# Reshaping a nanobody against a LysR family regulator

Target, a LysR family transcriptional regulator from Flavobacteriia, or possibly one domain of it: MDEQQAFQIECRVWINSNNESFLGKGRITLLKNIQHYGSISKAAKEMGMSYKKAWSLVSSMNSKFKIPLVIGSVGGTNGGGSCLSETGRSLINIYDSIIDSNQEFLKNELQKLDIIA

Starting nanobody: QVQLQESGGGLVQAGGSLRLSCTTSGLTSRRIDYSWFRQAPGEEREFVGAIMWNGPITDYADSVKGRFTISRDNAKNTFYLQMNSLKTEDTAVYYCAALARSPRSPDDADMYWGQGTQVTVSS

In silico complex, binder last:
Amino acid sequence: MDEQQAFQIECRVWINSNNESFLGKGRITLLKNIQHYGSISKAAKEMGMSYKKAWSLVSSMNSKFKIPLVIGSVGGTNGGGSCLSETGRSLINIYDSIIDSNQEFLKNELQKLDIIA
Amino acid sequence: QVQLQESGGGLVQAGGSLRLSCTTSGLTSRRIDYSWFRQAPGEEREFVGAIMWNGPITDYADSVKGRFTISRDNAKNTFYLQMNSLKTEDTAVYYCAALARSPRSPDDADMYWGQGTQVTVSS
Repeated sequence: MDEQQAFQIECRVWINSNNESFLGKGRITLLKNIQHYGSISKAAKEMGMSYKKAWSLVSSMNSKFKIPLVIGSVGGTNGGGSCLSETGRSLINIYDSIIDSNQEFLKNELQKLDIIA
Repeated sequence: QVQLQESGGGLVQAGGSLRLSCTTSGLTSRRIDYSWFRQAPGEEREFVGAIMWNGPITDYADSVKGRFTISRDNAKNTFYLQMNSLKTEDTAVYYCAALARSPRSPDDADMYWGQGTQVTVSS
């Protein structure tokens, strides 16, 4: 096997809404961590993000949809929590699908450079 | 003019309870997230808990989960922090805060702060 690395393509993808940044890797990562930890504060801590910034981002994302992306989970003895709505989970899946399809396309295009080199 | 005013702070013995109130005025947005923060001497201000505008979405710091409860009364423009089973490490200045969307920039939110109220938990 050839262990030497020849070329790599790097790509950043984000979605705008009304000419403003709406959704990118950072916000998607925050949503994923909220779903995983059940808590905005824990998600923020895991990412090294201030609680103020995380709360502002969630409030901003929720304001752009009729159905909020982050919602309250049914309360238990832990004093409440948060999770993603179906819309929030769907948005993650859509973004990941875009990323996966784009990476596969770029991988195939990069093969043209390797053949020439 | 937006104003937030805390009340209900004071001295309490460990194991006791205290309820903080935050009365708001001048907020024109219907989408306001309320939160509590605290700052002990020599430490950075830390998040305590929050309640989101669109229902009972709440979040708490691990150190206070199960002991503290945030609630709001929109009719009185007031939100609360019920603090139970207090510990000496809960001693701090407690600040209320409101995160409200700006009418001039709907994607931006403005953060407003109260002046703080002292909570002292003695052993």

The site centers on the target helix carrying Y51, K52, W55, S56, S59 and S60. Nearby are S39, I40 and S41, a strand from V70 to G72, and a glycine-rich loop leading into S82. Nanobody numbering is sequential, with no antibody scheme applied.

Nothing here is measured experimentally: structures and binding effects are all computed predictions. Each variant is built on, and compared with, the best design so far, called the template. Replacements are always in the nanobody.

## 1. D33→Y

Binding to the target under D33→Y is predicted to be impaired. The CDR1 aspartate hydrogen-bonds to target W55 and S59 and lies against the tryptophan ring. Tyrosine gives no reliable docked structure, perhaps because it is too large for this spot.

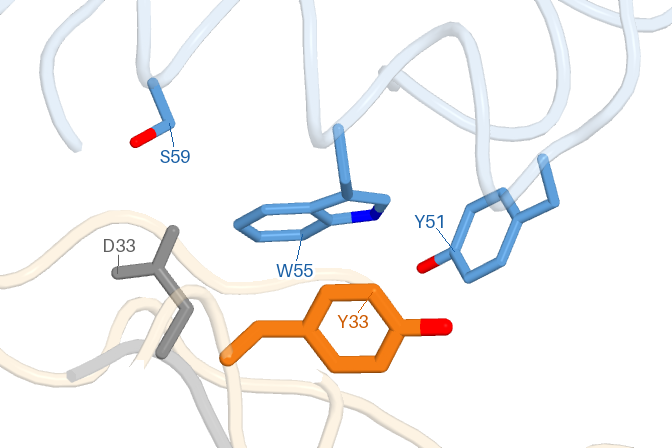
D33→Y beside target Y51, W55 and S59, with the old side chain gray, the new one orange and target residues blue. Each close-up shows one of several predicted models, with close polar atoms joined by dashes; the discussion ignores those that don't recur across predictions.

## 2. G55→Y

G55→Y, compared with the template, is predicted to enhance affinity. Neither residue at this CDR2 position touches the target consistently, although nanobody A50 gains contact with target Y51. The contacts offer no clear explanation. This variant becomes the template.

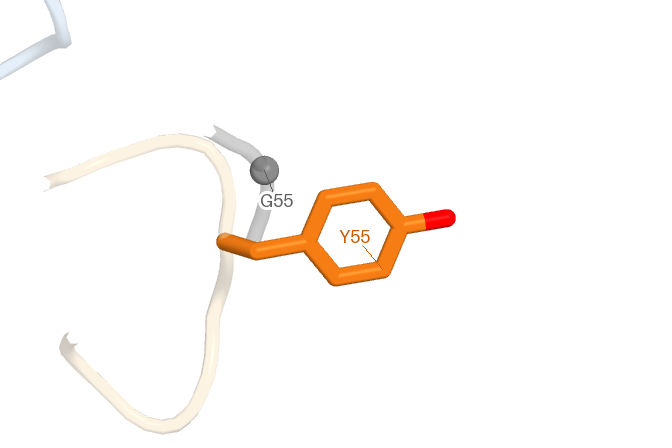
G55→Y, with no target residue near enough to draw.

## 3. D59→I

When D59→I is introduced into the template, predicted binding declines sharply. This CDR2 aspartate hydrogen-bonds to target S39 and S41 and to the backbone of I40 and S41. Such a cluster of donors suits a carboxylate. Isoleucine can satisfy none of them, which probably explains why the complex can no longer be modelled with confidence.

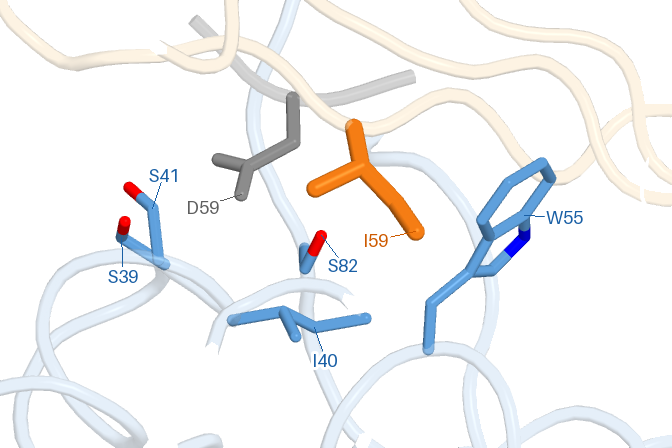
D59→I among target S39, I40, S41, W55 and S82.

## 4. R101→S

Predicted binding under R101→S is weaker. The CDR3 arginine rests on target S60 and hydrogen-bonds to S63, whereas serine only grazes target S59, apparently lacking the reach. Nanobody D107 trades its hydrogen bond to target S60 for a salt bridge with K53, and nanobody P106 gains contacts, without making up the loss.

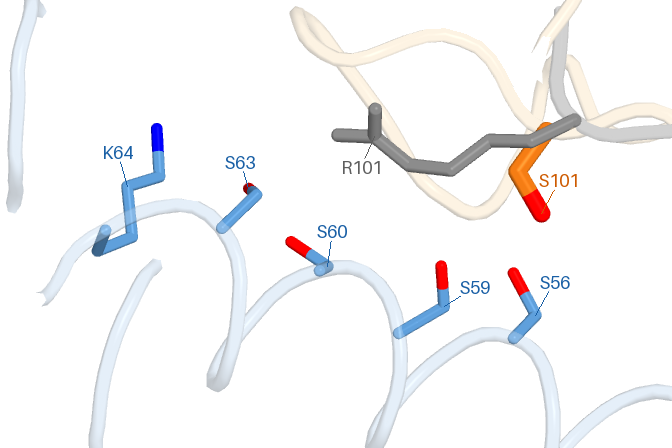
R101→S near target S56, S59, S60 and S63.

## 5. W53→V + D59→E

W53→V + D59→E is predicted to enhance affinity greatly. In CDR2, valine gives up the tryptophan's hydrogen bond to target S59 and makes no lasting contact. Glutamate keeps the aspartate's interactions and, being longer, also hydrogen-bonds to target S82 and touches G81.

CDR1 gains too: I32 settles against target S56 and S59, and D33 hydrogen-bonds to Y51. Removing the bulky tryptophan may make room for this, but the variant alone cannot separate the two replacements. Both enter the template.

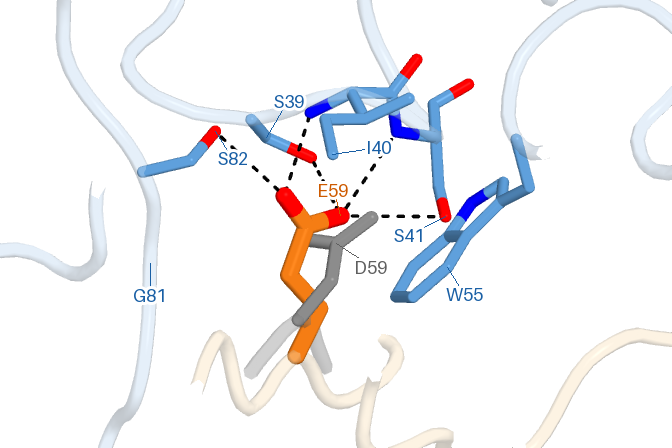
D59→E with target S39, I40, S41, W55, G81 and S82.

## 6. D33→N

With D33→N introduced, predicted binding improves. Asparagine, like aspartate, hydrogen-bonds to target Y51 and lies against W55. Around it, nanobody S35 gains a hydrogen bond to Y51, and I32 and Y60 reach target W55 and G80 respectively, while A50 and I57 lose touch with Y51 and I40. A neutral amide may be easier to bury beside aromatic rings than a charge. N33 is carried forward.

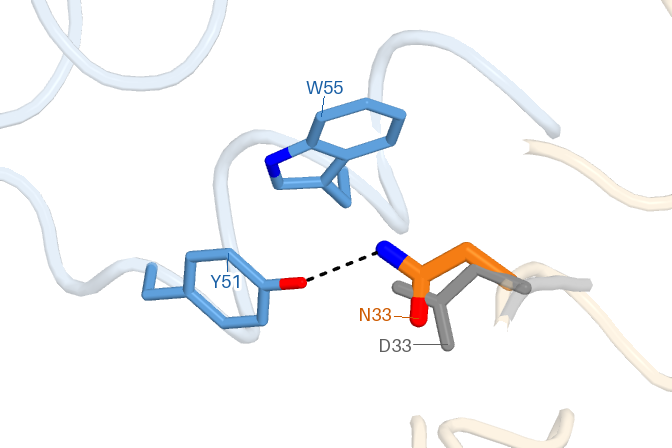
D33→N next to target Y51 and W55.

## 7. L99→D

Binding under L99→D is predicted to suffer. The CDR3 leucine fits against target K52 and W55, while aspartate barely reaches Y51 and K52. Nanobody I32 also leaves W55 and S59. Despite the nearby lysine, this patch seems to favor hydrophobic surface over a complementary charge.

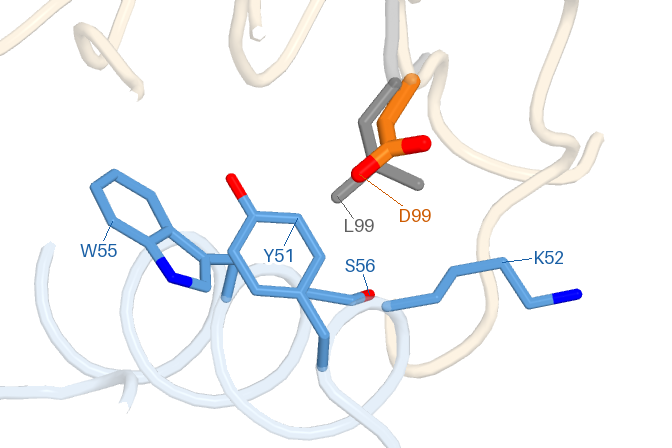
L99→D near target Y51, K52, W55 and S56.

## 8. S35→W + D107→E

S35→W + D107→E is predicted to reduce affinity severely. In CDR1, tryptophan lies against target Y51 and W55 but loses the serine's hydrogen bond to Y51. In CDR3, D107 forms a salt bridge with target R27 and hydrogen-bonds to S60 and, through its backbone, S56. Glutamate only brushes that area. Nanobody I32 also comes off the helix. Either replacement could be responsible.

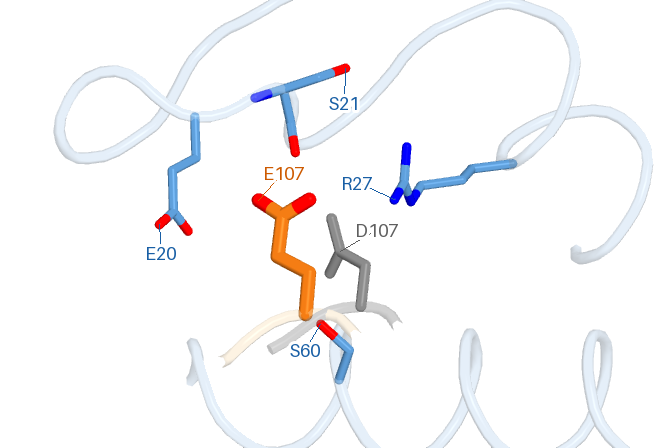
D107→E near target E20, S21, R27 and S60.

## 9. V53→R

When V53→R is introduced, predicted binding falls steeply. Neither residue makes steady contact with the target, yet nanobody I32 loses target W55, S56 and S59. Those contacts are also missing with tryptophan at 53, so a large side chain here may keep CDR1 from seating.

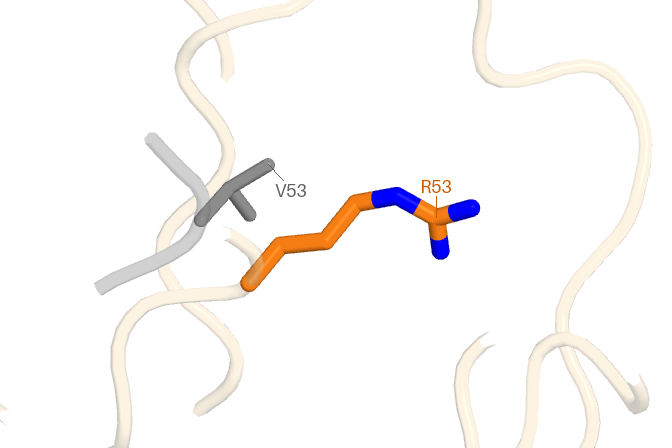
V53→R, with no target residue in drawing range.

## 10. S35→H

Binding under S35→H is predicted to be impaired. Histidine keeps the hydrogen bond to target Y51 and adds packing against Y51 and W55, but nanobody I32 again leaves the helix. As with tryptophan here, the ring may act as a wedge, costing more than its new contacts return.

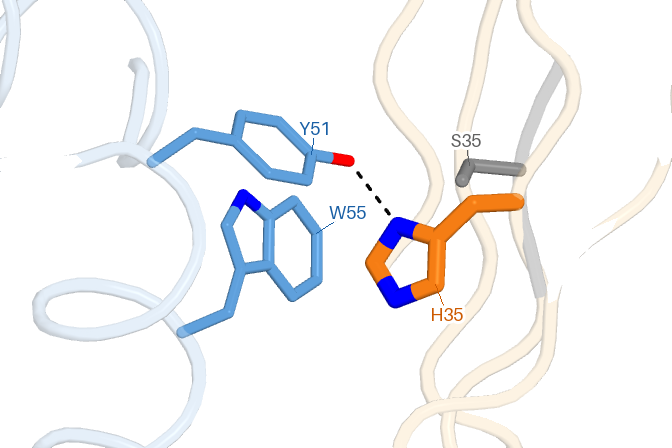
S35→H beside target Y51 and W55.

## 11. E59→S

E59→S is predicted to reduce affinity drastically, and no dependable binding mode emerges. Serine is polar, but short and uncharged, and probably cannot replace the glutamate's hydrogen bonds to target S39, I40, S41 and S82. Together with the isoleucine result, this points to a need for a carboxylate.

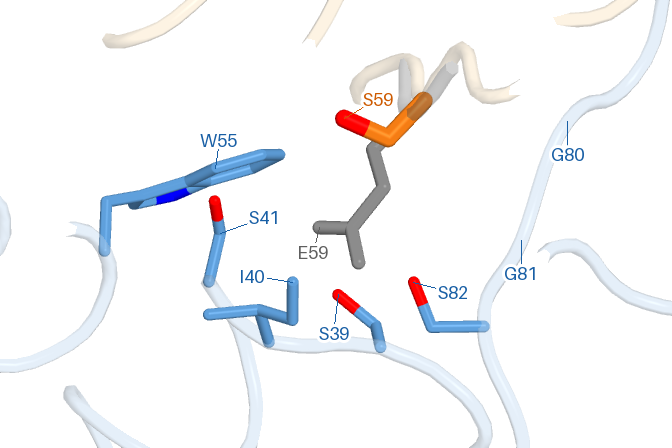
E59→S, overlaid on the template's pose, with target S39, I40, S41, W55 and S82.

## 12. T58→D

When T58→D is introduced, predicted binding holds steady. Both residues at this CDR2 position make a backbone-to-backbone hydrogen bond with target G81, which needs no particular side-chain group. The template keeps threonine.

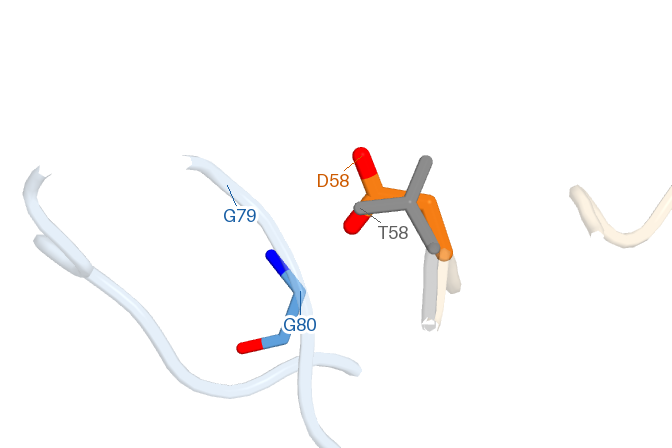
T58→D near target G79 and G80.

## 13. Y55→K + D108→E

Predicted binding under Y55→K + D108→E is much weaker, with no trustworthy docked structure. In the current template, nanobody Y55 rests on target N62 and P68, while D108 in CDR3 hardly touches target S56. Losing an aromatic ring against proline is a plausible cause, but neither replacement is tested alone.

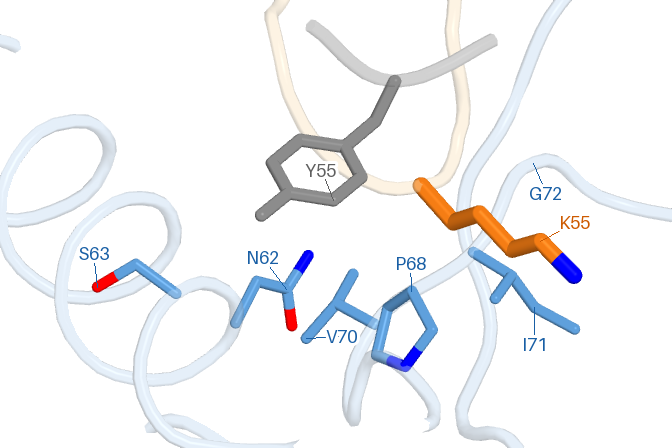
Y55→K, overlaid on the template's pose, near target N62, S63, P68 and V70.

## 14. E59→D

E59→D is predicted to preserve affinity. Aspartate still hydrogen-bonds to target S39 and S41, though it loses I40, G81 and S82. The extra reach of glutamate thus seems dispensable, suggesting that W53→V supplies much of the gain in variant 5, although the template has since acquired N33. E59 stays.

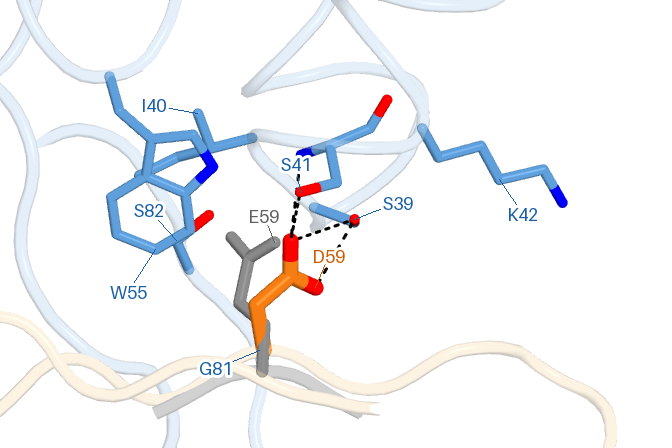
E59→D with target S39, I40, S41, W55, G81 and S82.

## 15. T58→G

With T58→G introduced, predicted binding drops sharply. The backbone hydrogen bond to target G81 survives, but nanobody I32 loses its hold on the helix. Local contacts do not account for this. Glycine may make this part of CDR2 too flexible.

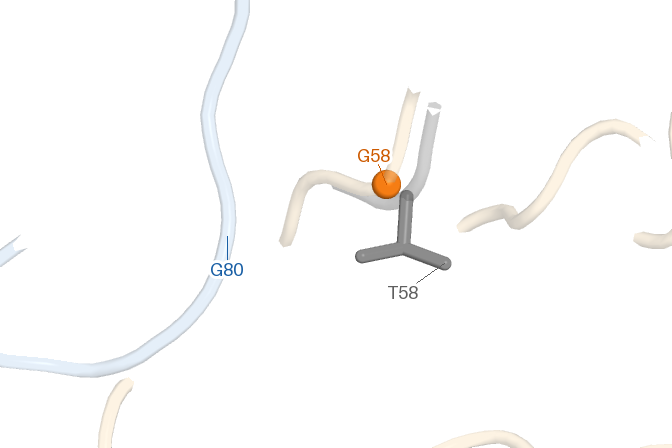
T58→G near target G80.

## 16. T58→Q

Binding under T58→Q is predicted to be about the same. The backbone again pairs with target G81. Threonine, aspartate and glutamine all serve, so the position seems to want a side chain without being fussy among these polar ones. T58 remains.

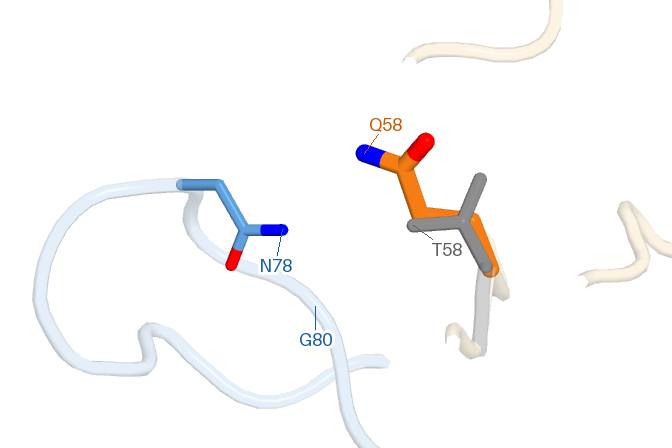
T58→Q near target N78 and G80.

## 17. N33→K + T58→L

N33→K + T58→L is predicted to reduce affinity greatly, leaving no credible model of the complex. A long, charged lysine seems ill suited to the asparagine's place against target Y51 and W55. Position 33 is the likelier cause, since 58 binds through its backbone, but leucine there is untested alone.

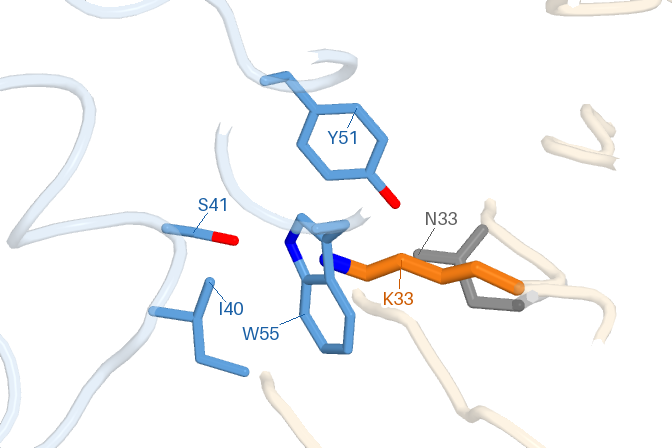
N33→K, overlaid on the template's pose, with target I40, S41, Y51 and W55.

## 18. P56→G

When P56→G is introduced, predicted binding barely moves. Both CDR2 residues only skim target G72. Nanobody Y55 gains a backbone hydrogen bond to G72, while nanobody M52 and I32 lose some packing on the helix, and the changes may cancel. The template is unchanged.

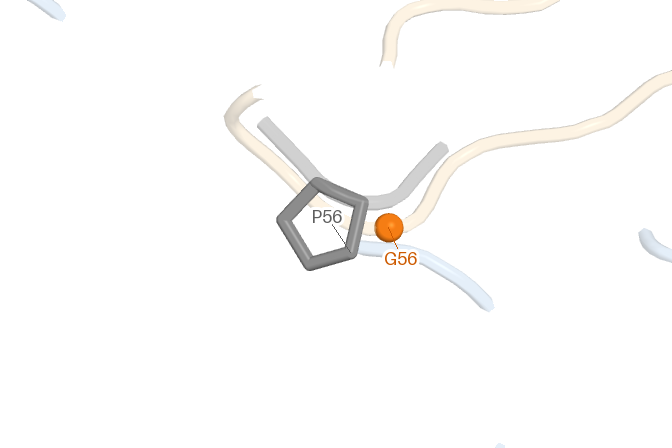
P56→G, with no target residue close enough to show.

## The best design and what the target wants

Variant 6 is the best overall, carrying D33→N + W53→V + G55→Y + D59→E. Its complex is confidently modelled, and it is predicted to bind far better than the starting nanobody.

Final sequence: QVQLQESGGGLVQAGGSLRLSCTTSGLTSRRINYSWFRQAPGEEREFVGAIMVNYPITEYADSVKGRFTISRDNAKNTFYLQMNSLKTEDTAVYYCAALARSPRSPDDADMYWGQGTQVTVSS

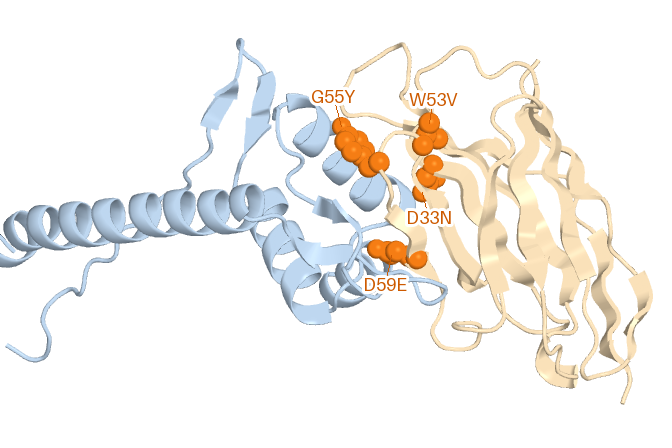
The final complex, with the target pale blue, the nanobody pale orange and the side chains that differ from the start as orange spheres.

The predictions favor a carboxylate, aspartate or glutamate, at nanobody position 59, facing target S39 to S41. Around target Y51 and W55, they favor small, neutral hydrogen-bonding residues at nanobody 33 and 35, and hydrophobic cover from I32, M52, I57 and L99. Valine at 53 appears to help by letting I32 reach the helix.

Toward the edges, the favored nanobody keeps Y55 against target N62 and P68, R101 long enough to hydrogen-bond to the helix, and D107 paired with target R27. Position 58 accepts several polar side chains, and 56 takes proline or glycine.

The predictions argue against bulk at nanobody 33, 35 and 53, glycine at 58, aspartate at 99, serine at 101, and above all the loss of the carboxylate at 59.